# Designing a minibinder for a TehB-like domain

The surface this binder covers spans several largely hydrophobic strands, their neighboring loops and a helix rich in charged residues. It belongs to a Bacillota protein containing a tellurite resistance methyltransferase TehB-like domain. All structures and binding outcomes here are computed, with no measurements behind them.

Target sequence: MLAVDISPAGLKKAQKLALKEKVAITTLEANINELILPEKVDIIYSIGTLQYLKPENRKRQFEHFKAFTREGGLHVLFTFIEHPEVEIAPDWGKNEYLYGREELQSYYQDWIMLDTYEYIFDCNSSGIPHRHAARVIIAKKL

Starting binder, 83 residues: GDYAVAIAVVKGDRLYVKSYDADSDDDEALAAAVLDLDGRNRRPPDPDALELVLEEDSGLKVVVMTSIKAGYVEPVVMPLALR

In silico complex, binder last:
């Protein structure tokens, strides 16, 4: 398993937990806007990180992640989306960027979309009740 | 703390994921997910009952990019696993 995070503290926790769970781990401290995978991989699992990928970098970075995924490989992705029923959350950070409602799917036109769905969920992480809209995709490289 | 991290492993034809509070001294999992590699989700196991011990070398390389706010773990991981 390769764990990618911008935070050294998050990576140290991941190493501790991987040792406890007896999972082989390599860590990489990286900014997702500049991340270059060190080798080809089979599965990319991303939850709650893709919102830090700036709109101007998305095409390049998704093309890179797709190119570095082996044939038959999977992308399992979650991101926050614009939705007409959901306002921008009060705790939405200056370095967090919403995806268009169908934007994430648009990067995978040449892959098999095994599943995709959106949902709205309640959140109270700021102490102020609010909602987020999200998109999940599971896509397979031909 | 504010952020969660995940540990993921492939066993046979399934991806197993456990998520944890990144800043807590408590090493108990917040949530778990199980996905078939054909893209079908499964009902999540109890995070406390799921063991990630790698008994089979699948040869598959998994990249995990998960640095989410801890308050998102349940609403994000559970819907993915239950779908």
């Amino acid at each position: 398993m390769l764990a990618v995070d911008i935070s050294p503290a998050g990576l140290k926790k991941a190493q501790k937990l991987a040792l406890k769970e007896k999972v082989a781990i390599t860590t990489l401290e990286a900014n997702i806007n500049e991340l270059i995978l060190p080798e080809k991989v089979d599965i990319i699992y991303s939850i709650g990180t893709l919102q830090y990928l700036k709109p101007e970098n998305r095409k390049r970075q998704f093309e890179h992640f797709k190119a570095f995924t082996r044939e038959g490989g999977l992308h399992v992705l979650f991101t926050f989306i614009e939705h007409p029923e959901v306002e921008i959350a009060p705790d939405w950070g200056k370095n967090e960027y919403l995806y268009g409602r169908e934007e994430l799917q648009s990067y995978y036109q040449d892959w098999i979309m095994l599943d995709t769905y959106e949902y709205i969920f309640d959140c109270n992480s700021s102490g102020i009740p609010h909602r987020h809209a999200a998109r999940v995709i599971i896509a397979k490289k031909l | 703390g504010d952020y969660a991290v995940a540990i993921a492993v492939v066993k046979g034809d399934r991806l197993y994921v456990k998520s944890y509070d990144a800043d807590s001294d408590d090493d108990e999992a917040l949530a778990a997910a199980v996905l078939d590699l054909d893209g079908r989700n499964r009902r999540p196991p109890d995070p406390d009952a799921l063991e990630l011990v790698l008994e089979e070398d699948s040869g598959l390389k998994v990249v995990v990019m998960t640095s989410i706010k801890a308050g998102y773990v349940e609403p994000v991981v559970m819907p993915l696993a239950l779908r």

Each step mutates the incumbent, the best binder so far. Mutations carry forward only when the variant replaces it.

## Step 1

How would binding shift if the binder took on Leu15→Arg, Tyr20→Val, Val62→Ala and Val64→His?

Prediction: It would likely weaken sharply, and no reliable pose emerges. In the incumbent, Val62 and Val64 pair with the target's first strand, while Tyr20 hydrogen-bonds to target Glu21. Disturbing these could hurt, but no mutation can be singled out.

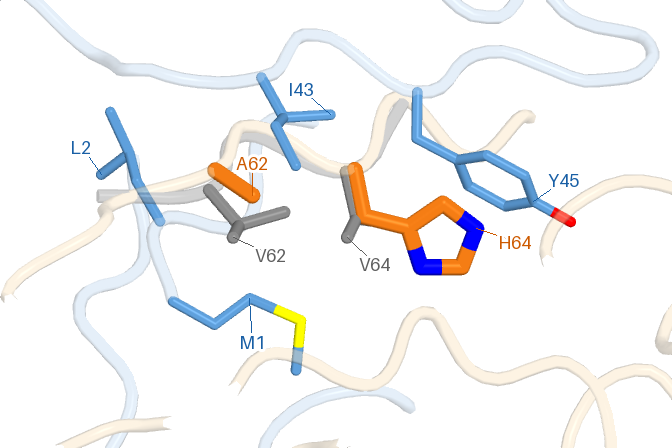
Val64→His and Val62→Ala, with old side chains gray, new ones orange and target Met1, Leu2, Ile43 and Tyr45 blue. The close-ups each come from a single predicted structure, whose polar contacts are dashed; only those that persist from model to model count as bonds in the text.

## Step 2

Do Ala6→Glu, Asp21→Glu, Asp38→Glu and Lys69→Ile make the binder stick better?

Prediction: No, modelled binding worsens, and the pose is uncertain. Isoleucine cannot keep binder Lys69's salt bridges to target Asp91 and Glu96, though the other mutations may contribute.

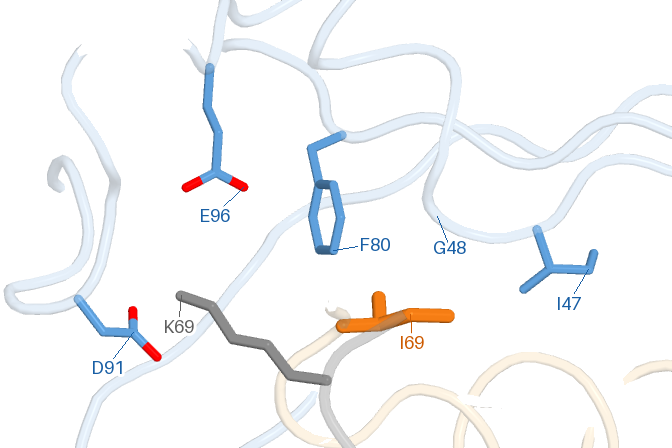
Lys69→Ile with target Phe80, Asp91 and Glu96.

## Step 3

How would Asp27→Val change engagement with the target?

Prediction: It greatly weakens computed engagement, leaving no dependable pose. Binder Asp27 forms salt bridges with target Lys16 and Lys20, so its negative charge probably helps hold that helix.

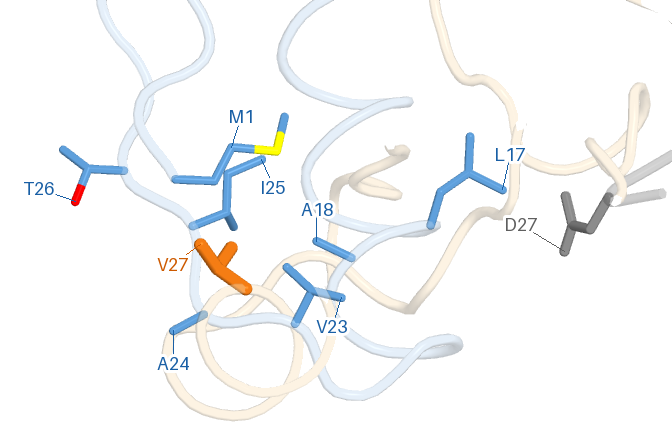
Asp27→Val overlaid on the earlier pose, with target Leu17, Ala18 and Val23.

## Step 4

Is Leu35→Gln a good or bad idea for binding?

Prediction: Bad; expected binding drops steeply, and the binder cannot be placed confidently. Its Leu35 rests against target Val76, a hydrophobic contact that polar glutamine presumably suits poorly.

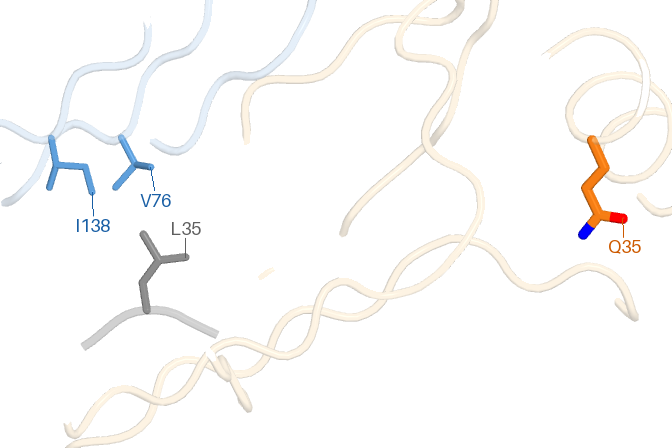
Leu35→Gln overlaid on the earlier pose, with target Val76 and Ile138.

## Step 5

Is the Val53→Asp variant at least as good as the incumbent?

Prediction: Yes, it is predicted to be far better and becomes the incumbent. Valine only grazes target Glu21 and Lys22. Aspartate makes a backbone hydrogen bond with the former and packs against the latter, adding a salt bridge. Together these may secure the binder's loop.

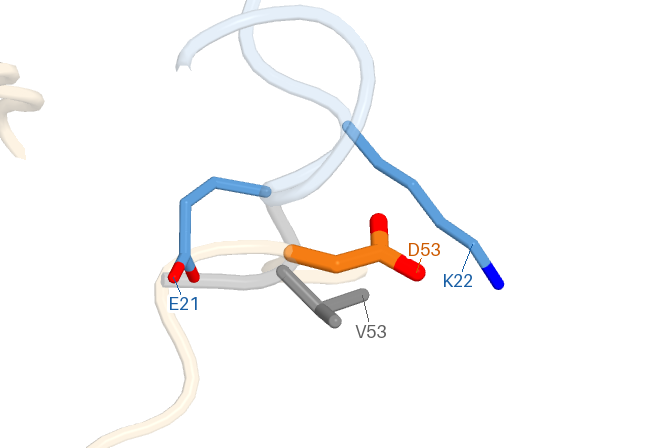
Val53→Asp with target Glu21 and Lys22.

## Step 6

How would binding shift with Thr66→Val?

Prediction: It would probably weaken greatly. Valine meets target Tyr45, but the position's backbone hydrogen bond to target Thr49 disappears. Farther off, binder Asp53 nears the like-charged target Glu21, suggesting an unfavorable shift across the interface.

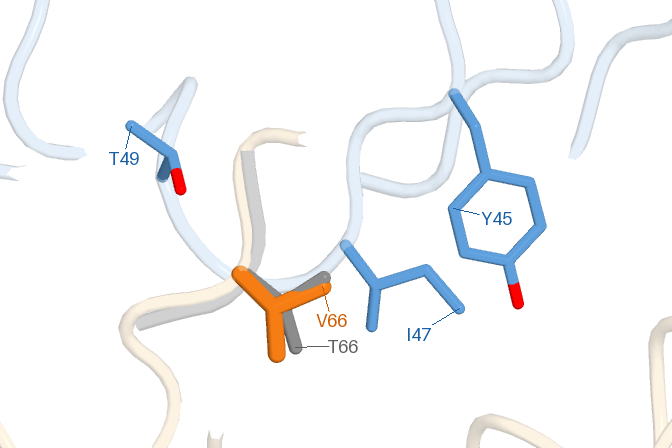
Thr66→Val with target Tyr45, Ile47 and Thr49.

## Step 7

Does Val5→Pro help the binder stick?

Prediction: No, computed binding worsens. The position trades target Gly10 for Lys13, Ala14 and Leu17. Proline lacks a backbone amide hydrogen and may distort the binder's first strand despite these new contacts.

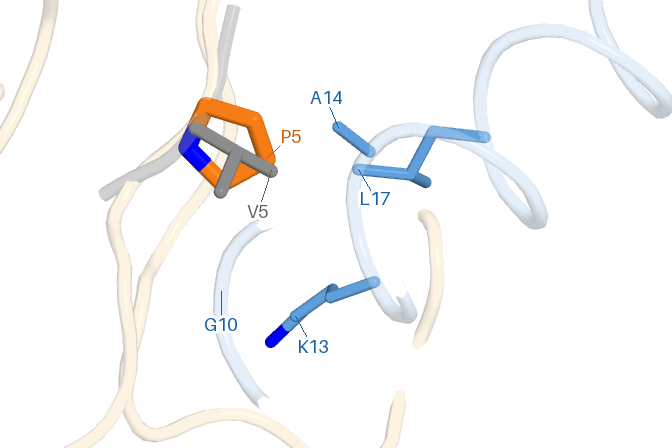
Val5→Pro with target Gly10, Lys13, Ala14 and Leu17.

## Step 8

What would Arg42→Tyr do to engagement?

Prediction: It leaves modelled engagement about the same, and the incumbent stays. Arginine's salt bridge to target Asp115 goes, and tyrosine finds no lasting partner. Binder Asp53 also loses its bridge to target Lys22, while one from binder Asp38 to target Lys140 appears and may compensate.

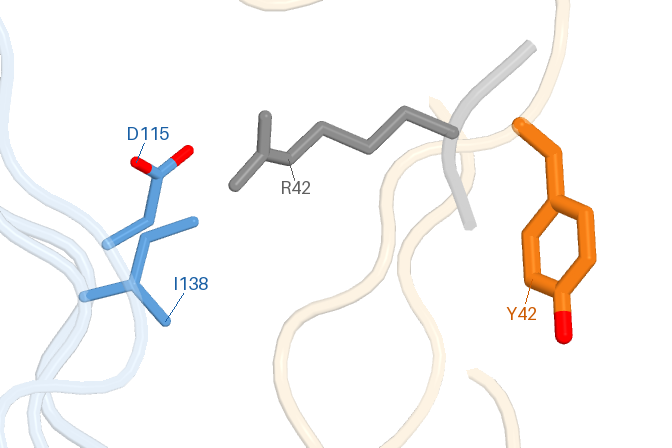
Arg42→Tyr with target Asp115 and Ile138.

## Step 9

Ala8→Gly: good idea or bad?

Prediction: Bad; predicted affinity falls sharply. Both residues merely brush target Met1 and Val23, so direct contacts do not explain it. Flexible glycine may destabilize the binder's first strand.

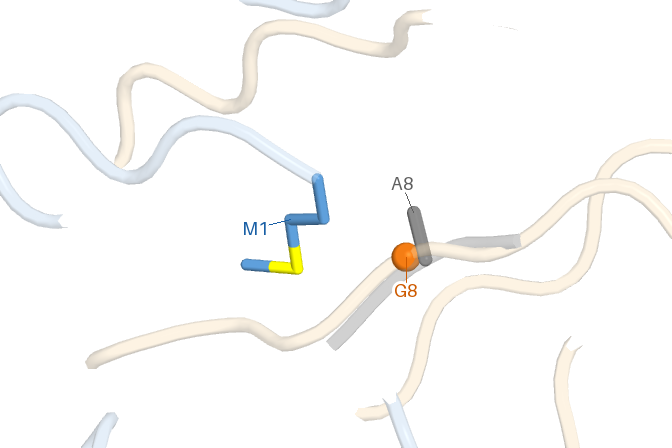
Ala8→Gly with target Met1.

## Step 10

Does a variant with Ile7→Leu, Lys18→Arg, Ser19→His and Pro79→Arg clear the incumbent's bar?

Prediction: Yes, it surpasses it in computed binding, and all four carry forward. Binder His19 hydrogen-bonds to target Tyr45 and packs against Tyr45 and Ile47, where serine had no stable contact. Binder Leu7 stays against target Met1, Leu17 and Ala18, binder Arg18 keeps the bridge to target Glu21, and binder Arg79 still meets target Tyr119. Histidine's polar ring plausibly helps, but its effect is not isolated.

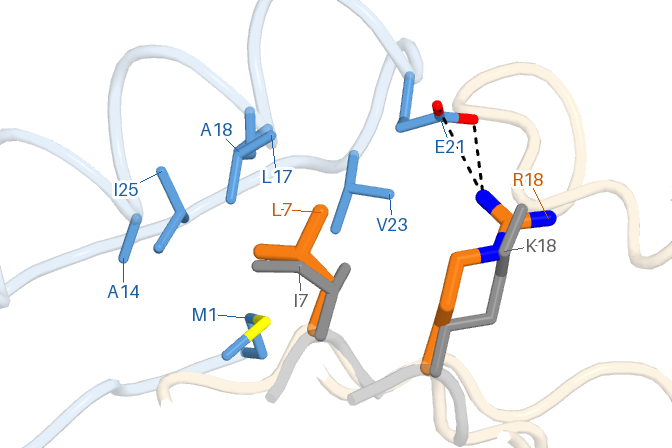
Ile7→Leu and Lys18→Arg with target Met1, Leu17, Ala18 and Glu21.

## Step 11

How would binding respond to Ala8→Tyr, Asp38→Leu, Arg79→Phe and Leu80→Met?

Prediction: It would likely weaken severely, with no trustworthy pose. Tyrosine may crowd the space alanine occupies, or replacing binder Leu80 may spoil packing against target Val76; the causes cannot be separated.

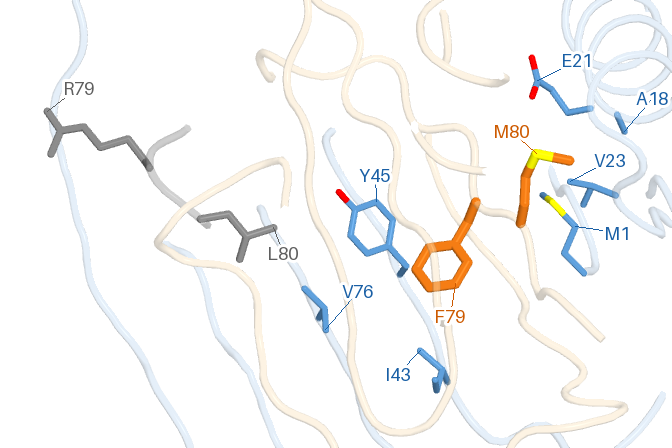
Leu80→Met and Arg79→Phe overlaid on the earlier pose, with target Ile43, Tyr45 and Val76.

## Step 12

Do Ala6→Asp, Leu15→Tyr, Ala22→Thr and Ile68→Leu tighten the binder's grip?

Prediction: No, expected binding is far worse. Binder Tyr15 adds target Tyr45, and binder Leu68 exchanges target Phe78 for Phe80, which hardly explains the loss. Aspartate, a poor strand former, may unsettle the binder's first strand.

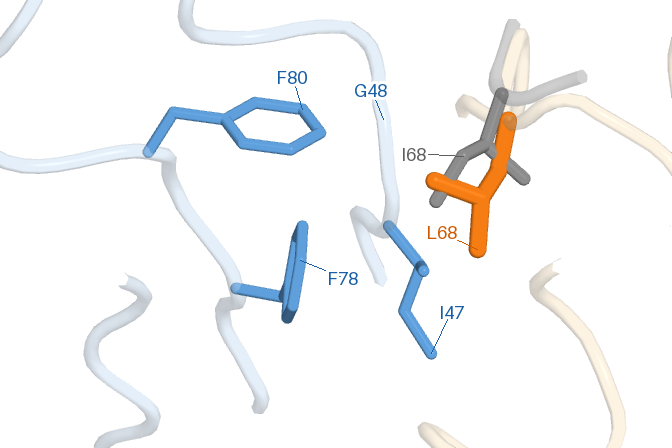
Ile68→Leu with target Ile47, Gly48, Phe78 and Phe80.

## Step 13

How would Leu7→Phe, Val17→Ala, Val62→Ala and Val64→Ile alter engagement?

Prediction: They weaken modelled engagement greatly. Strand pairing survives, but binder Ala62 loses valine's contact with target Ile43. Binder Phe7 and Ile64 both add bulk beside target Met1, so gaps and crowding may each contribute.

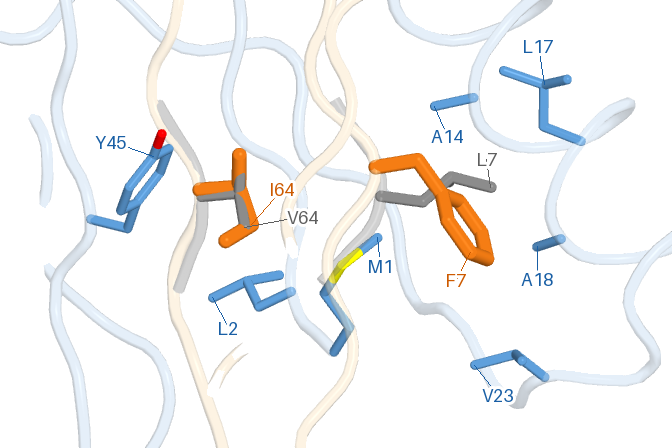
Leu7→Phe and Val64→Ile with target Met1, Leu17 and Tyr45.

## Step 14

Is Thr66→Val a good or bad idea on the present incumbent?

Prediction: Neither; predicted binding holds roughly steady, and the incumbent stays. The backbone bond to target Thr49 again disappears, but binder Ser67 now gains one to target Ile47. That may explain the contrast with step 6: a mutation's cost depends on its surroundings.

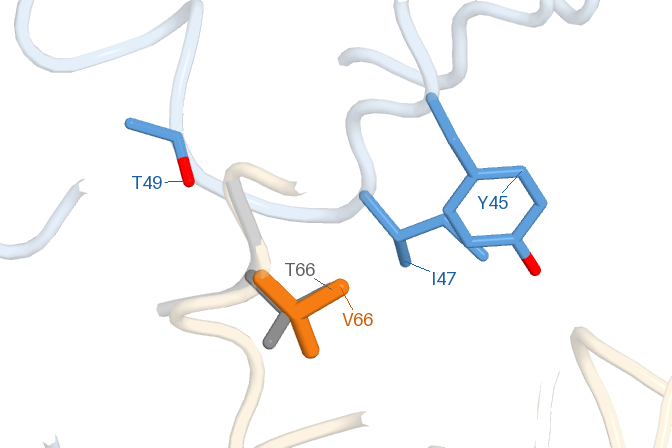
Thr66→Val with target Tyr45, Ile47 and Thr49.

## Step 15

Does combining Arg18→Lys, Asp26→Ser, Val63→Ala and Thr66→Val at least match the incumbent?

Prediction: Yes, the variant is expected to bind better and takes over. Binder Ser26 gains a backbone hydrogen bond with target Lys13, and binder Lys18 retains the bridge to target Glu21. Binder Ala63 loses target Leu37 and Ile44 but keeps its strand pairing. Thr66→Val alone is about neutral, so the gain probably involves the other mutations.

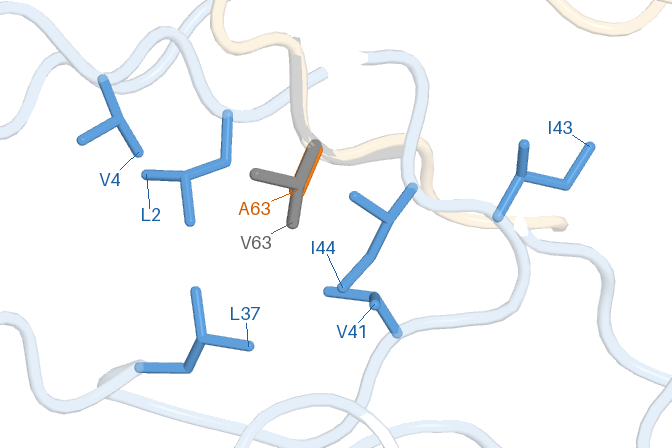
Val63→Ala with target Leu2, Leu37, Val41 and Ile44.

## Step 16

How would binding shift with Asp25→Gln, Asp27→Glu, Val64→Phe and Arg83→Leu?

Prediction: It would probably weaken sharply. Binder Glu27 preserves the bridges to target Lys16 and Lys20, but binder Leu83 loses arginine's contacts with target Asp115 and Tyr117. Binder Phe64 may also crowd target Met1 and Tyr45; neither effect is isolated.

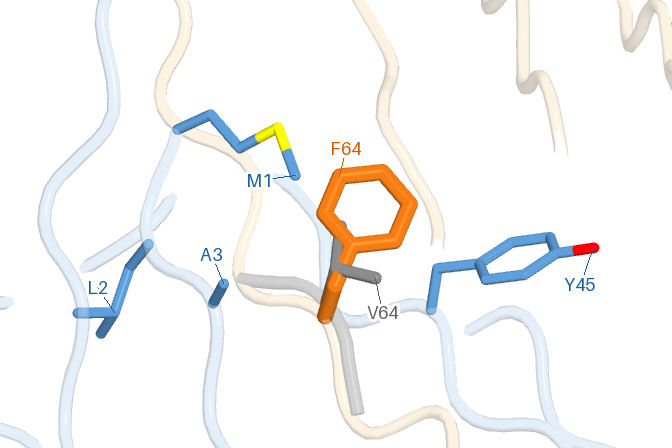
Val64→Phe with target Met1, Leu2, Ala3 and Tyr45.

## What this target wants

The best design comes from step 15 and is predicted to bind far better than the start. It carries Ile7→Leu, Ser19→His, Asp26→Ser, Val53→Asp, Val63→Ala, Thr66→Val and Pro79→Arg.

Final sequence: GDYAVALAVVKGDRLYVKHYDADSDSDEALAAAVLDLDGRNRRPPDPDALELDLEEDSGLKVAVMVSIKAGYVEPVVMRLALR

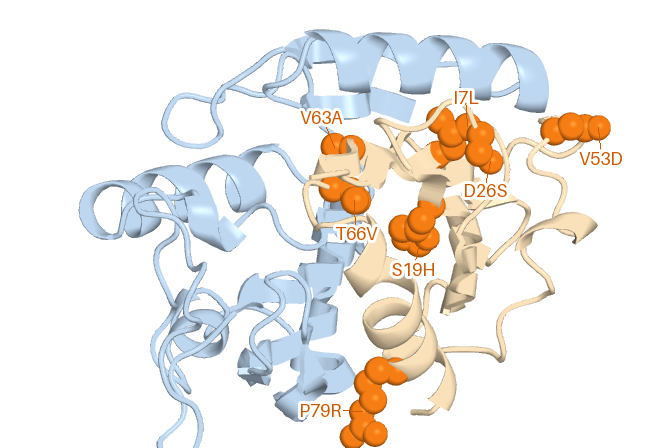
The final complex, with the target pale blue, the binder pale orange and side chains that differ from the start as orange spheres.

The predictions favor a binder strand, residues 61–65, paired with target Leu2–Val4 on one side and Asp42–Ile47 on the other, with valines at binder positions 62 and 64. Hydrophobic binder residues surround it: Leu7 against the target helix, Leu35 on target Val76 and Ile68 on target Ile47. Rings also feature, with binder His19 on target Tyr45 and the never-mutated binder Tyr72 on target Phe80 and Phe121.

At the edges, the models favor complementary charges: binder Asp27 and Asp53 near target Lys16, Lys20 and Lys22, and positive binder residues 18, 69 and 83 facing target Glu21, Asp91 and Asp115.

In the binder, they disfavor valine at 27, glutamine at 35, proline at 5 and glycine at 8. Shrinking Val62, enlarging Val64 or making Ala6 acidic also looks risky, though that evidence comes only from combined mutations.